The target is a nucleotidyltransferase: MLDYERIFRELNDEGIDYLVIGGLAVNLHGIPRMTYDLDLMILLEHDMIVRLVGKLGSWGYRPRAPVKPVDLADEKKRQFWINRKNMKAFNFYHDTEPVAEIDLMIDSPIPYRELKPSAVVFMVGDVEVPVISIRDLITLKLSSGRRQDLADVEHLRSLLEG

The starting design was a 65-residue minibinder: MKEIDREKVRERIKKNAKKPKGSVELYEKFIKVIKENFPEDLAKFLIVMLEVRIEILKEIEKEEQ

The site on the target combined a helical patch (Y4, N27, L28), the loop from G30 to M34, and a strand running from V120 to V124, with acidic D126 and E128 nearby. All structures and binding outcomes here were computed, and none came from an assay. Every mutation was made in the binder, on the best design so far, called the template.

## Mutant 1: F30A and M49F

F30, in binder helix 2, rested on target G30, I31 and P32, while M49, in helix 3, touched target L28 and F122. The pair was predicted to bind more weakly. No reliable complex emerged, and the effects of shrinking one side chain and enlarging the other could not be separated.

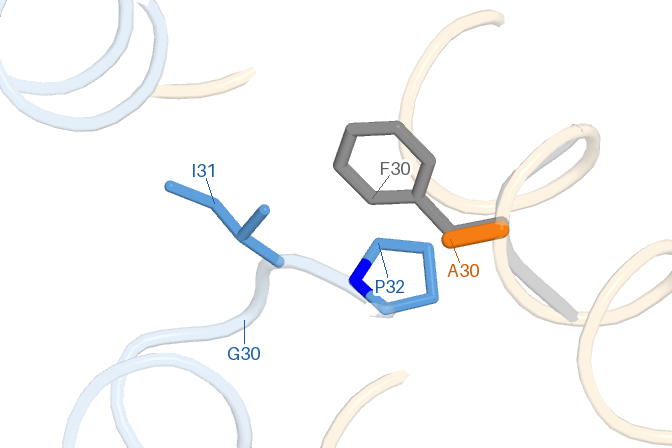
F30A overlaid on the template's pose, with the old side chain gray, the new one orange, and target G30, I31 and P32 blue. Here and below, any dashes link polar atoms that lie close in one sampled model; the discussion ignores those that don't recur across predictions.

## Mutant 2: F45I

F45, in binder helix 3, lay against target V124 and G125. Predicted binding was essentially unchanged, and the template kept F45. Isoleucine still reached V124, suggesting that a hydrophobic side chain could serve here without a ring.

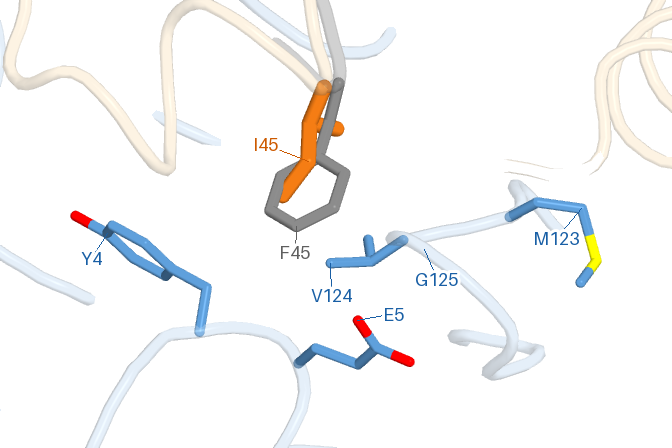
F45I beside target Y4, E5 and M123 to G125.

## Mutant 3: R53T

From binder helix 3, R53 hydrogen-bonded to the backbone of target L28. With threonine, binding was less likely, by the model. The binder could not be placed with confidence, but threonine was probably too short to make that bond.

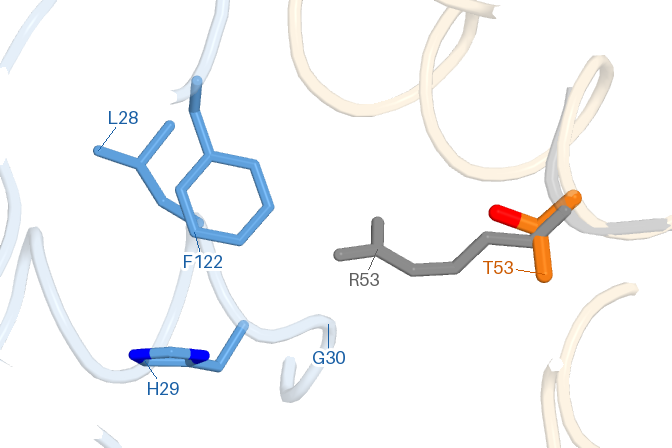
R53T on the template's pose, near target L28 and F122.

## Mutant 4: F30A and D41E

Binder F30 covered target G30 to P32. D41, in binder helix 3, touched target Y4 and bonded to its backbone, but sat beside the similarly charged target D3. This mutant was predicted to bind more tightly and became the template. A30 touched only P32, while E41 kept the backbone bond and stayed near D3. These contacts did not explain the gain, and neither mutation was tested alone.

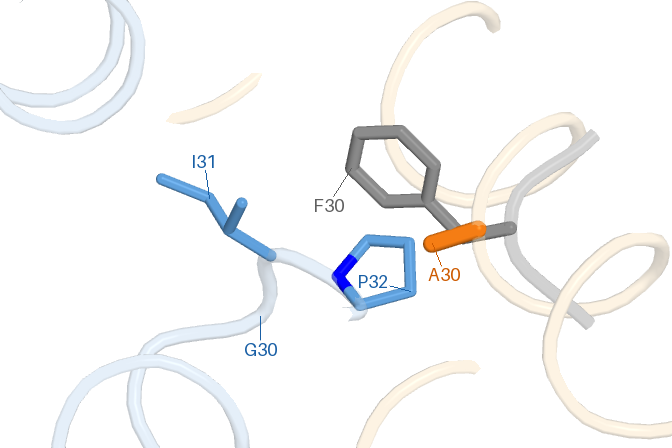
F30A against target G30, I31 and P32.

## Mutant 5: N16D and F38M

N16, in binder helix 1, touched target V120 and hydrogen-bonded to the V121 backbone. F38, in a binder loop, nestled among target N27, P32, R33 and M34. Weaker binding was predicted, with no dependable pose. Aspartate lacks asparagine's donor group and methionine lacks a flat ring, so either could have been responsible.

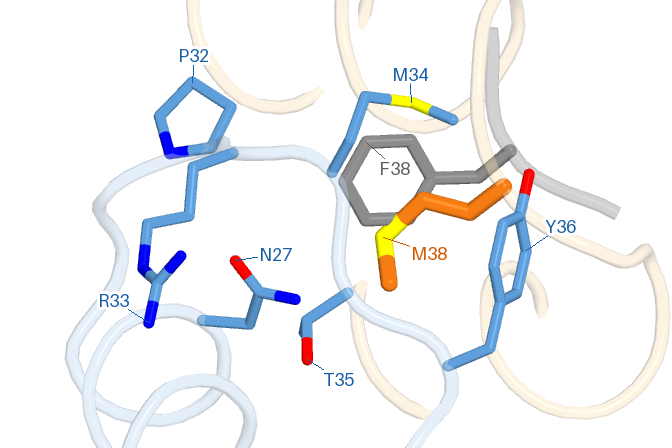
F38M among target N27 and P32 to Y36.

## Mutant 6: F38D

The binder's F38 ring contacted target N27 and P32 to M34. Aspartate made the design far less likely to bind, by the model. Its placement was uncertain, but a small, charged group would presumably cover that surface poorly and be costly to bury.

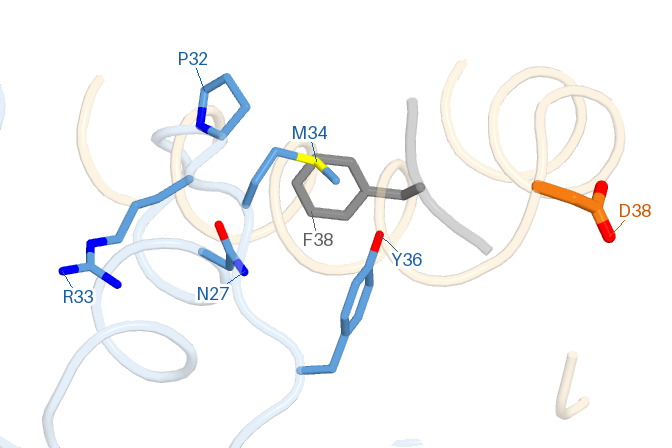
F38D on the template's pose, near target N27 and P32 to M34.

## Mutant 7: E41N

Binder E41 bonded to the backbone of target Y4, close to acidic target D3. The mutant was predicted to bind much more tightly and was carried forward. N41 only grazed Y4, and binder P39 shifted from target Y36 to M34. Removing the charge repulsion probably outweighed losing the hydrogen bond.

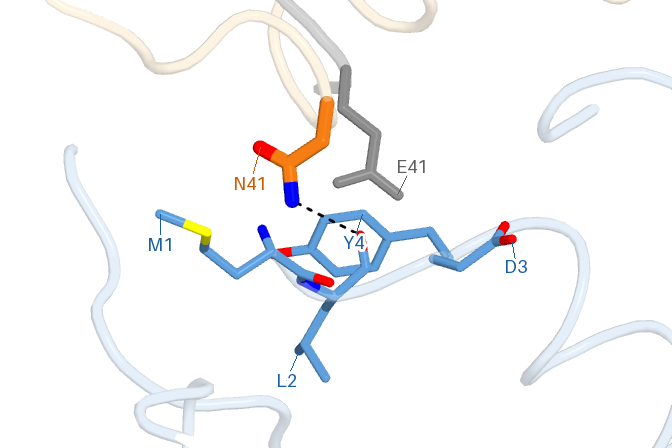
E41N beside target M1 to Y4.

## Mutant 8: R53A

Binder R53 reached across to the backbone of target L28. Predicted binding was much weaker with alanine. A53 made no lasting contact, and binder K21, P39 and L50 lost theirs with target L159, M34 and G30, respectively. The arginine may therefore have steadied the wider interface.

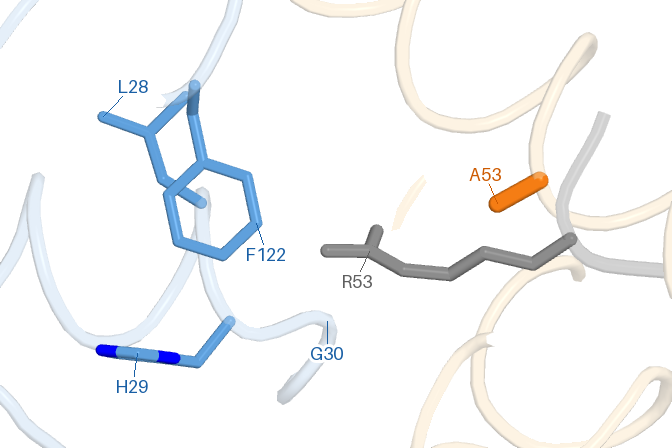
R53A facing target L28 to G30 and F122.

## Mutant 9: R53M

Methionine replaced the binder arginine bonded to target L28. By the model, binding became far less likely, and no convincing pose was found. Methionine is long but cannot donate a hydrogen bond, suggesting that length alone was insufficient.

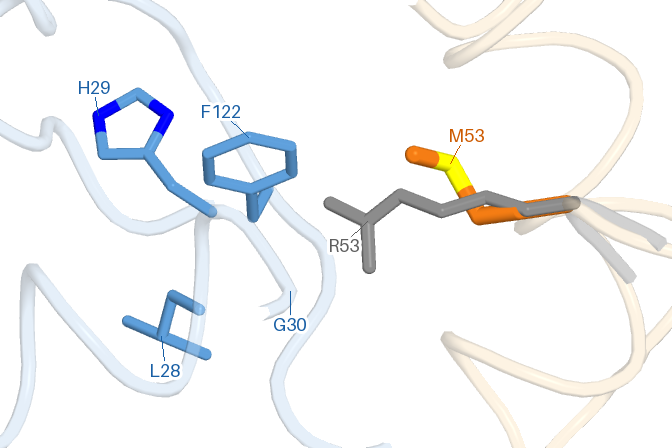
R53M on the template's pose, near target L28 and F122.

## Mutant 10: N16F

Binder N16 met the target strand at V120 and the V121 backbone. This mutant was predicted to bind far more weakly. The geometry was unresolved, though a phenyl ring could not have replaced the amide's hydrogen bond.

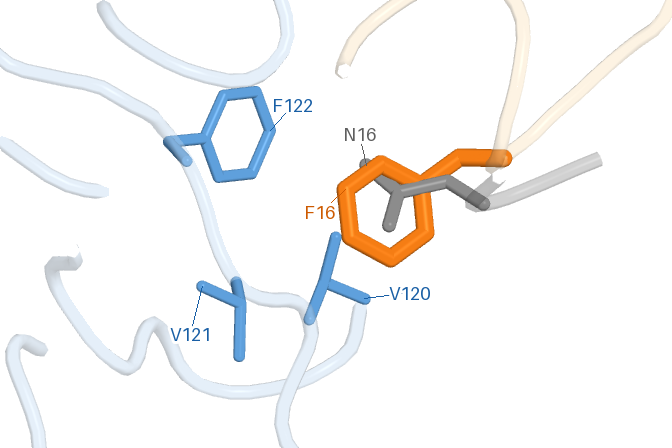
N16F alongside target V120 to F122.

## Mutant 11: F38N

In this template, binder F38 leaned on target P32, R33 and M34. The model rated the mutant much less likely to bind. N38 bonded to the backbone of target T35 but gave up the ring's contacts, and binder I34 left target P32. The new polar bond apparently could not repay the lost packing.

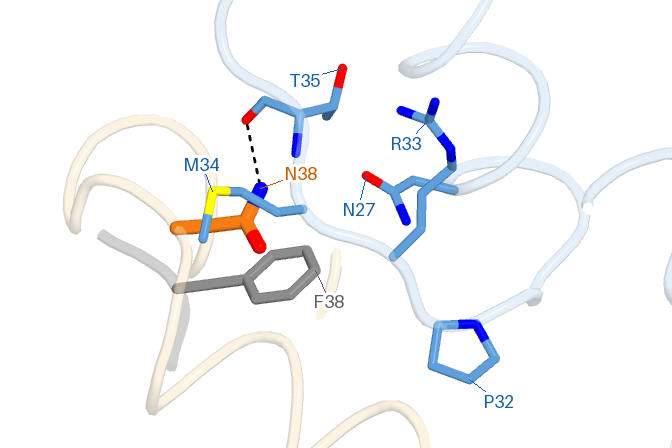
F38N among target N27 and P32 to T35.

## Mutant 12: R53N

Binder R53 supplied the hydrogen bond to target L28. Much weaker binding was predicted for asparagine, without a trustworthy structure. Its amide can donate hydrogen bonds, but probably fell short of that backbone.

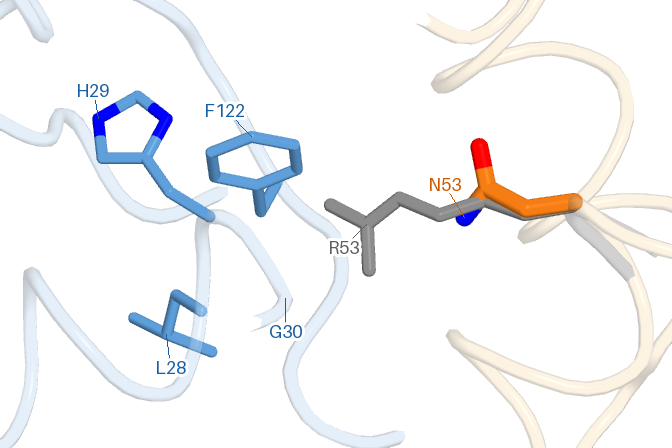
R53N on the template's pose, near target L28 and F122.

## Mutant 13: L42A

L42, in binder helix 3, sat against target Y4. The alanine mutant was far less likely to bind, by the model. No clear pose emerged, but trimming leucine plausibly left a gap beside the tyrosine ring.

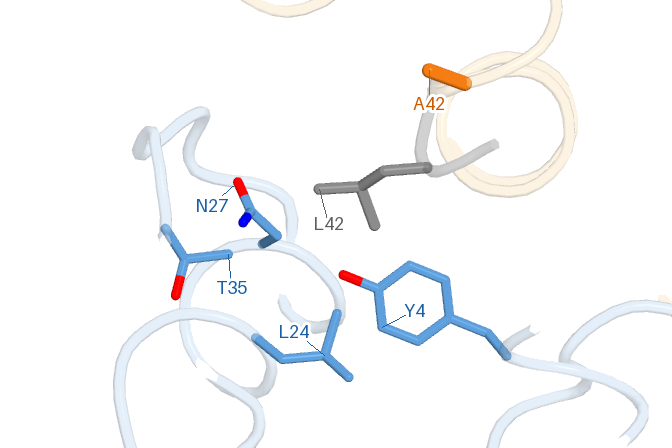
L42A on the template's pose, near target Y4, L24, N27 and T35.

## Mutant 14: A30S

Binder A30 touched only P32 of the target loop. With serine, the design was predicted to bind more tightly, and it became the template. S30 kept that contact and hydrogen-bonded to the backbone of target G30, so a small hydroxyl seemed to suit this exposed backbone. Binder F38 also regained target N27, and binder N41 reached target M1.

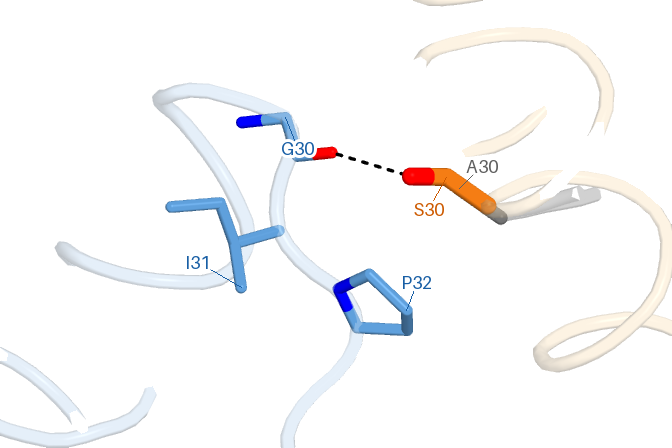
A30S against target G30, I31 and P32.

## Mutant 15: K8L and N41I

K8, in binder helix 1, brushed target M123 and D126. Binder N41 now touched target M1 and Y4 and bonded to the L2 backbone. Together, the mutations greatly weakened predicted binding. L8 remained marginal, while I41 held no stable contact. That pointed toward position 41, although neither mutation was isolated.

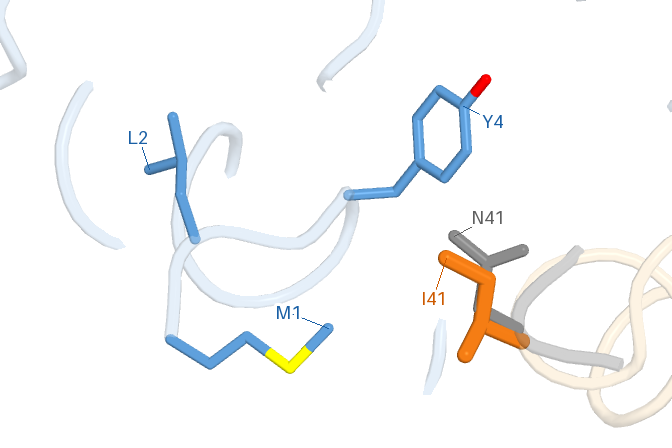
N41I beside target M1, L2 and Y4.

## Mutant 16: R53N

Binder R53 still bonded to target L28 in the template carrying S30. Asparagine again made binding far less likely, by the model. No reliable pose was obtained, and insufficient reach remained the likely cause.

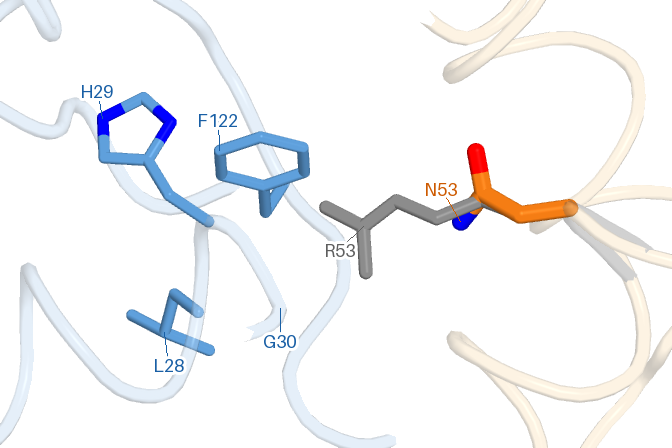
R53N on the template's pose, with target L28 to G30 and F122.

## Mutant 17: N16F

In the same template, binder N16 touched target V120 and bonded to the V121 backbone. The mutant was predicted to bind much more weakly. F16 lay against V121 without that bond, and binder R12 lost its packing with target V121 and F122. This stretch of strand seemed to need a polar partner more than added bulk.

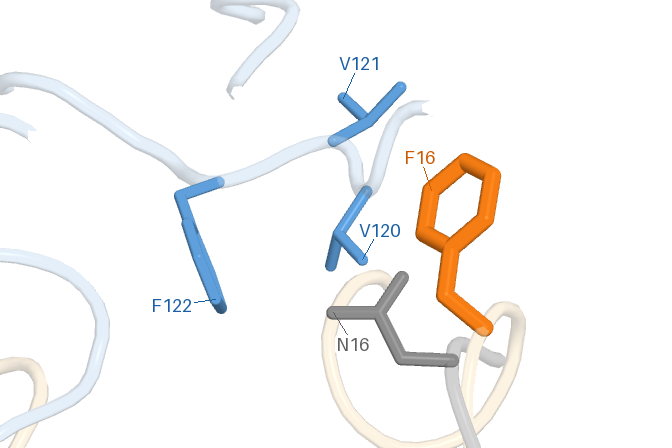
N16F alongside target V120, V121 and F122.

## Mutant 18: R53I

Isoleucine took the place of binder R53, the partner of the target's L28 backbone. The chance of binding fell sharply in the model, which settled on no firm pose. A short, nonpolar side chain presumably had nothing to offer that backbone.

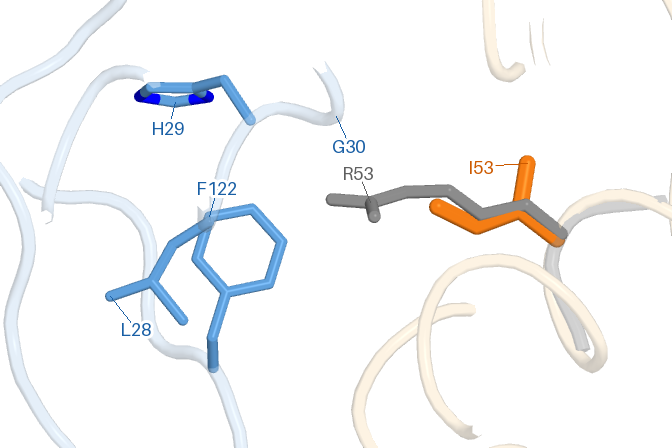
R53I on the template's pose, near target L28 and F122.

## Mutant 19: R53E

This mutation reversed the charge of the binder residue bonded to target L28. Binding was predicted to be weaker, so the template stayed. E53 only skimmed target F122, and binder I34 and F38 both lost target P32. Like the other replacements, glutamate probably lacked arginine's combination of reach and hydrogen-bond donation.

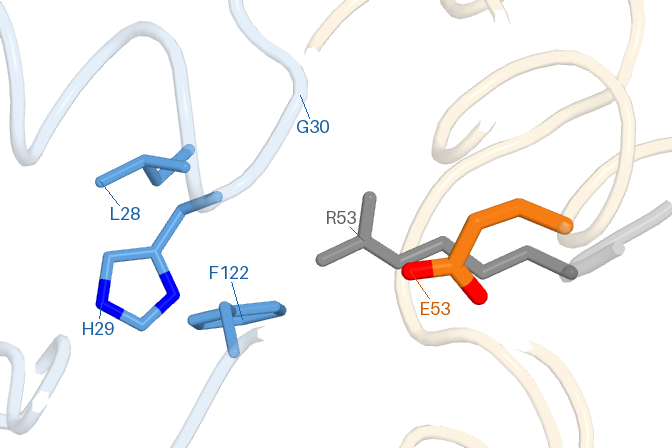
R53E facing target L28 to G30 and F122.

## The overall best

Mutant 14 differed from the start by F30S and D41N and was predicted to bind far more tightly, with a confidently modelled interface.

Its sequence was: MKEIDREKVRERIKKNAKKPKGSVELYEKSIKVIKENFPENLAKFLIVMLEVRIEILKEIEKEEQ

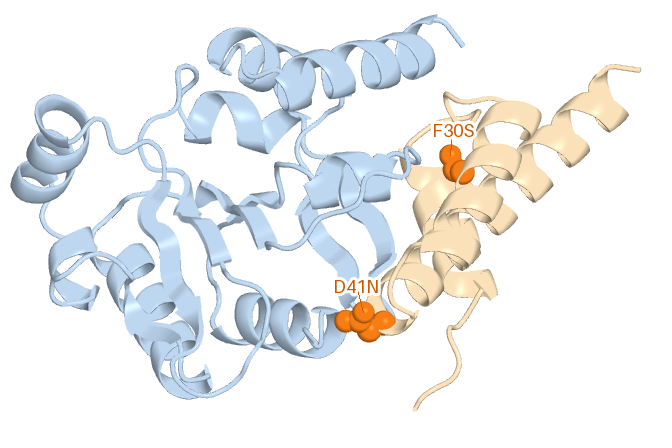
The final complex, with the target pale blue, the binder pale orange, and side chains differing from the start as orange spheres.

For this target, the predictions favored polar side chains that meet its exposed backbone: binder R53 at target L28, N16 at V121, S30 at G30, and N41 at L2. Every replacement of R53 lowered predicted binding, and position 41 did best as a neutral amide.

They also favored hydrophobic packing between those bonds, especially an aromatic at binder position 38 against target P32 to M34, and leucine at binder position 42 against target Y4 and L24. Binder position 45 accepted either phenylalanine or isoleucine. By the model, a binder should avoid an acid at 41 beside target D3, small polar residues at 38, a truncated side chain at 42, and nonpolar replacements at 16 or 53.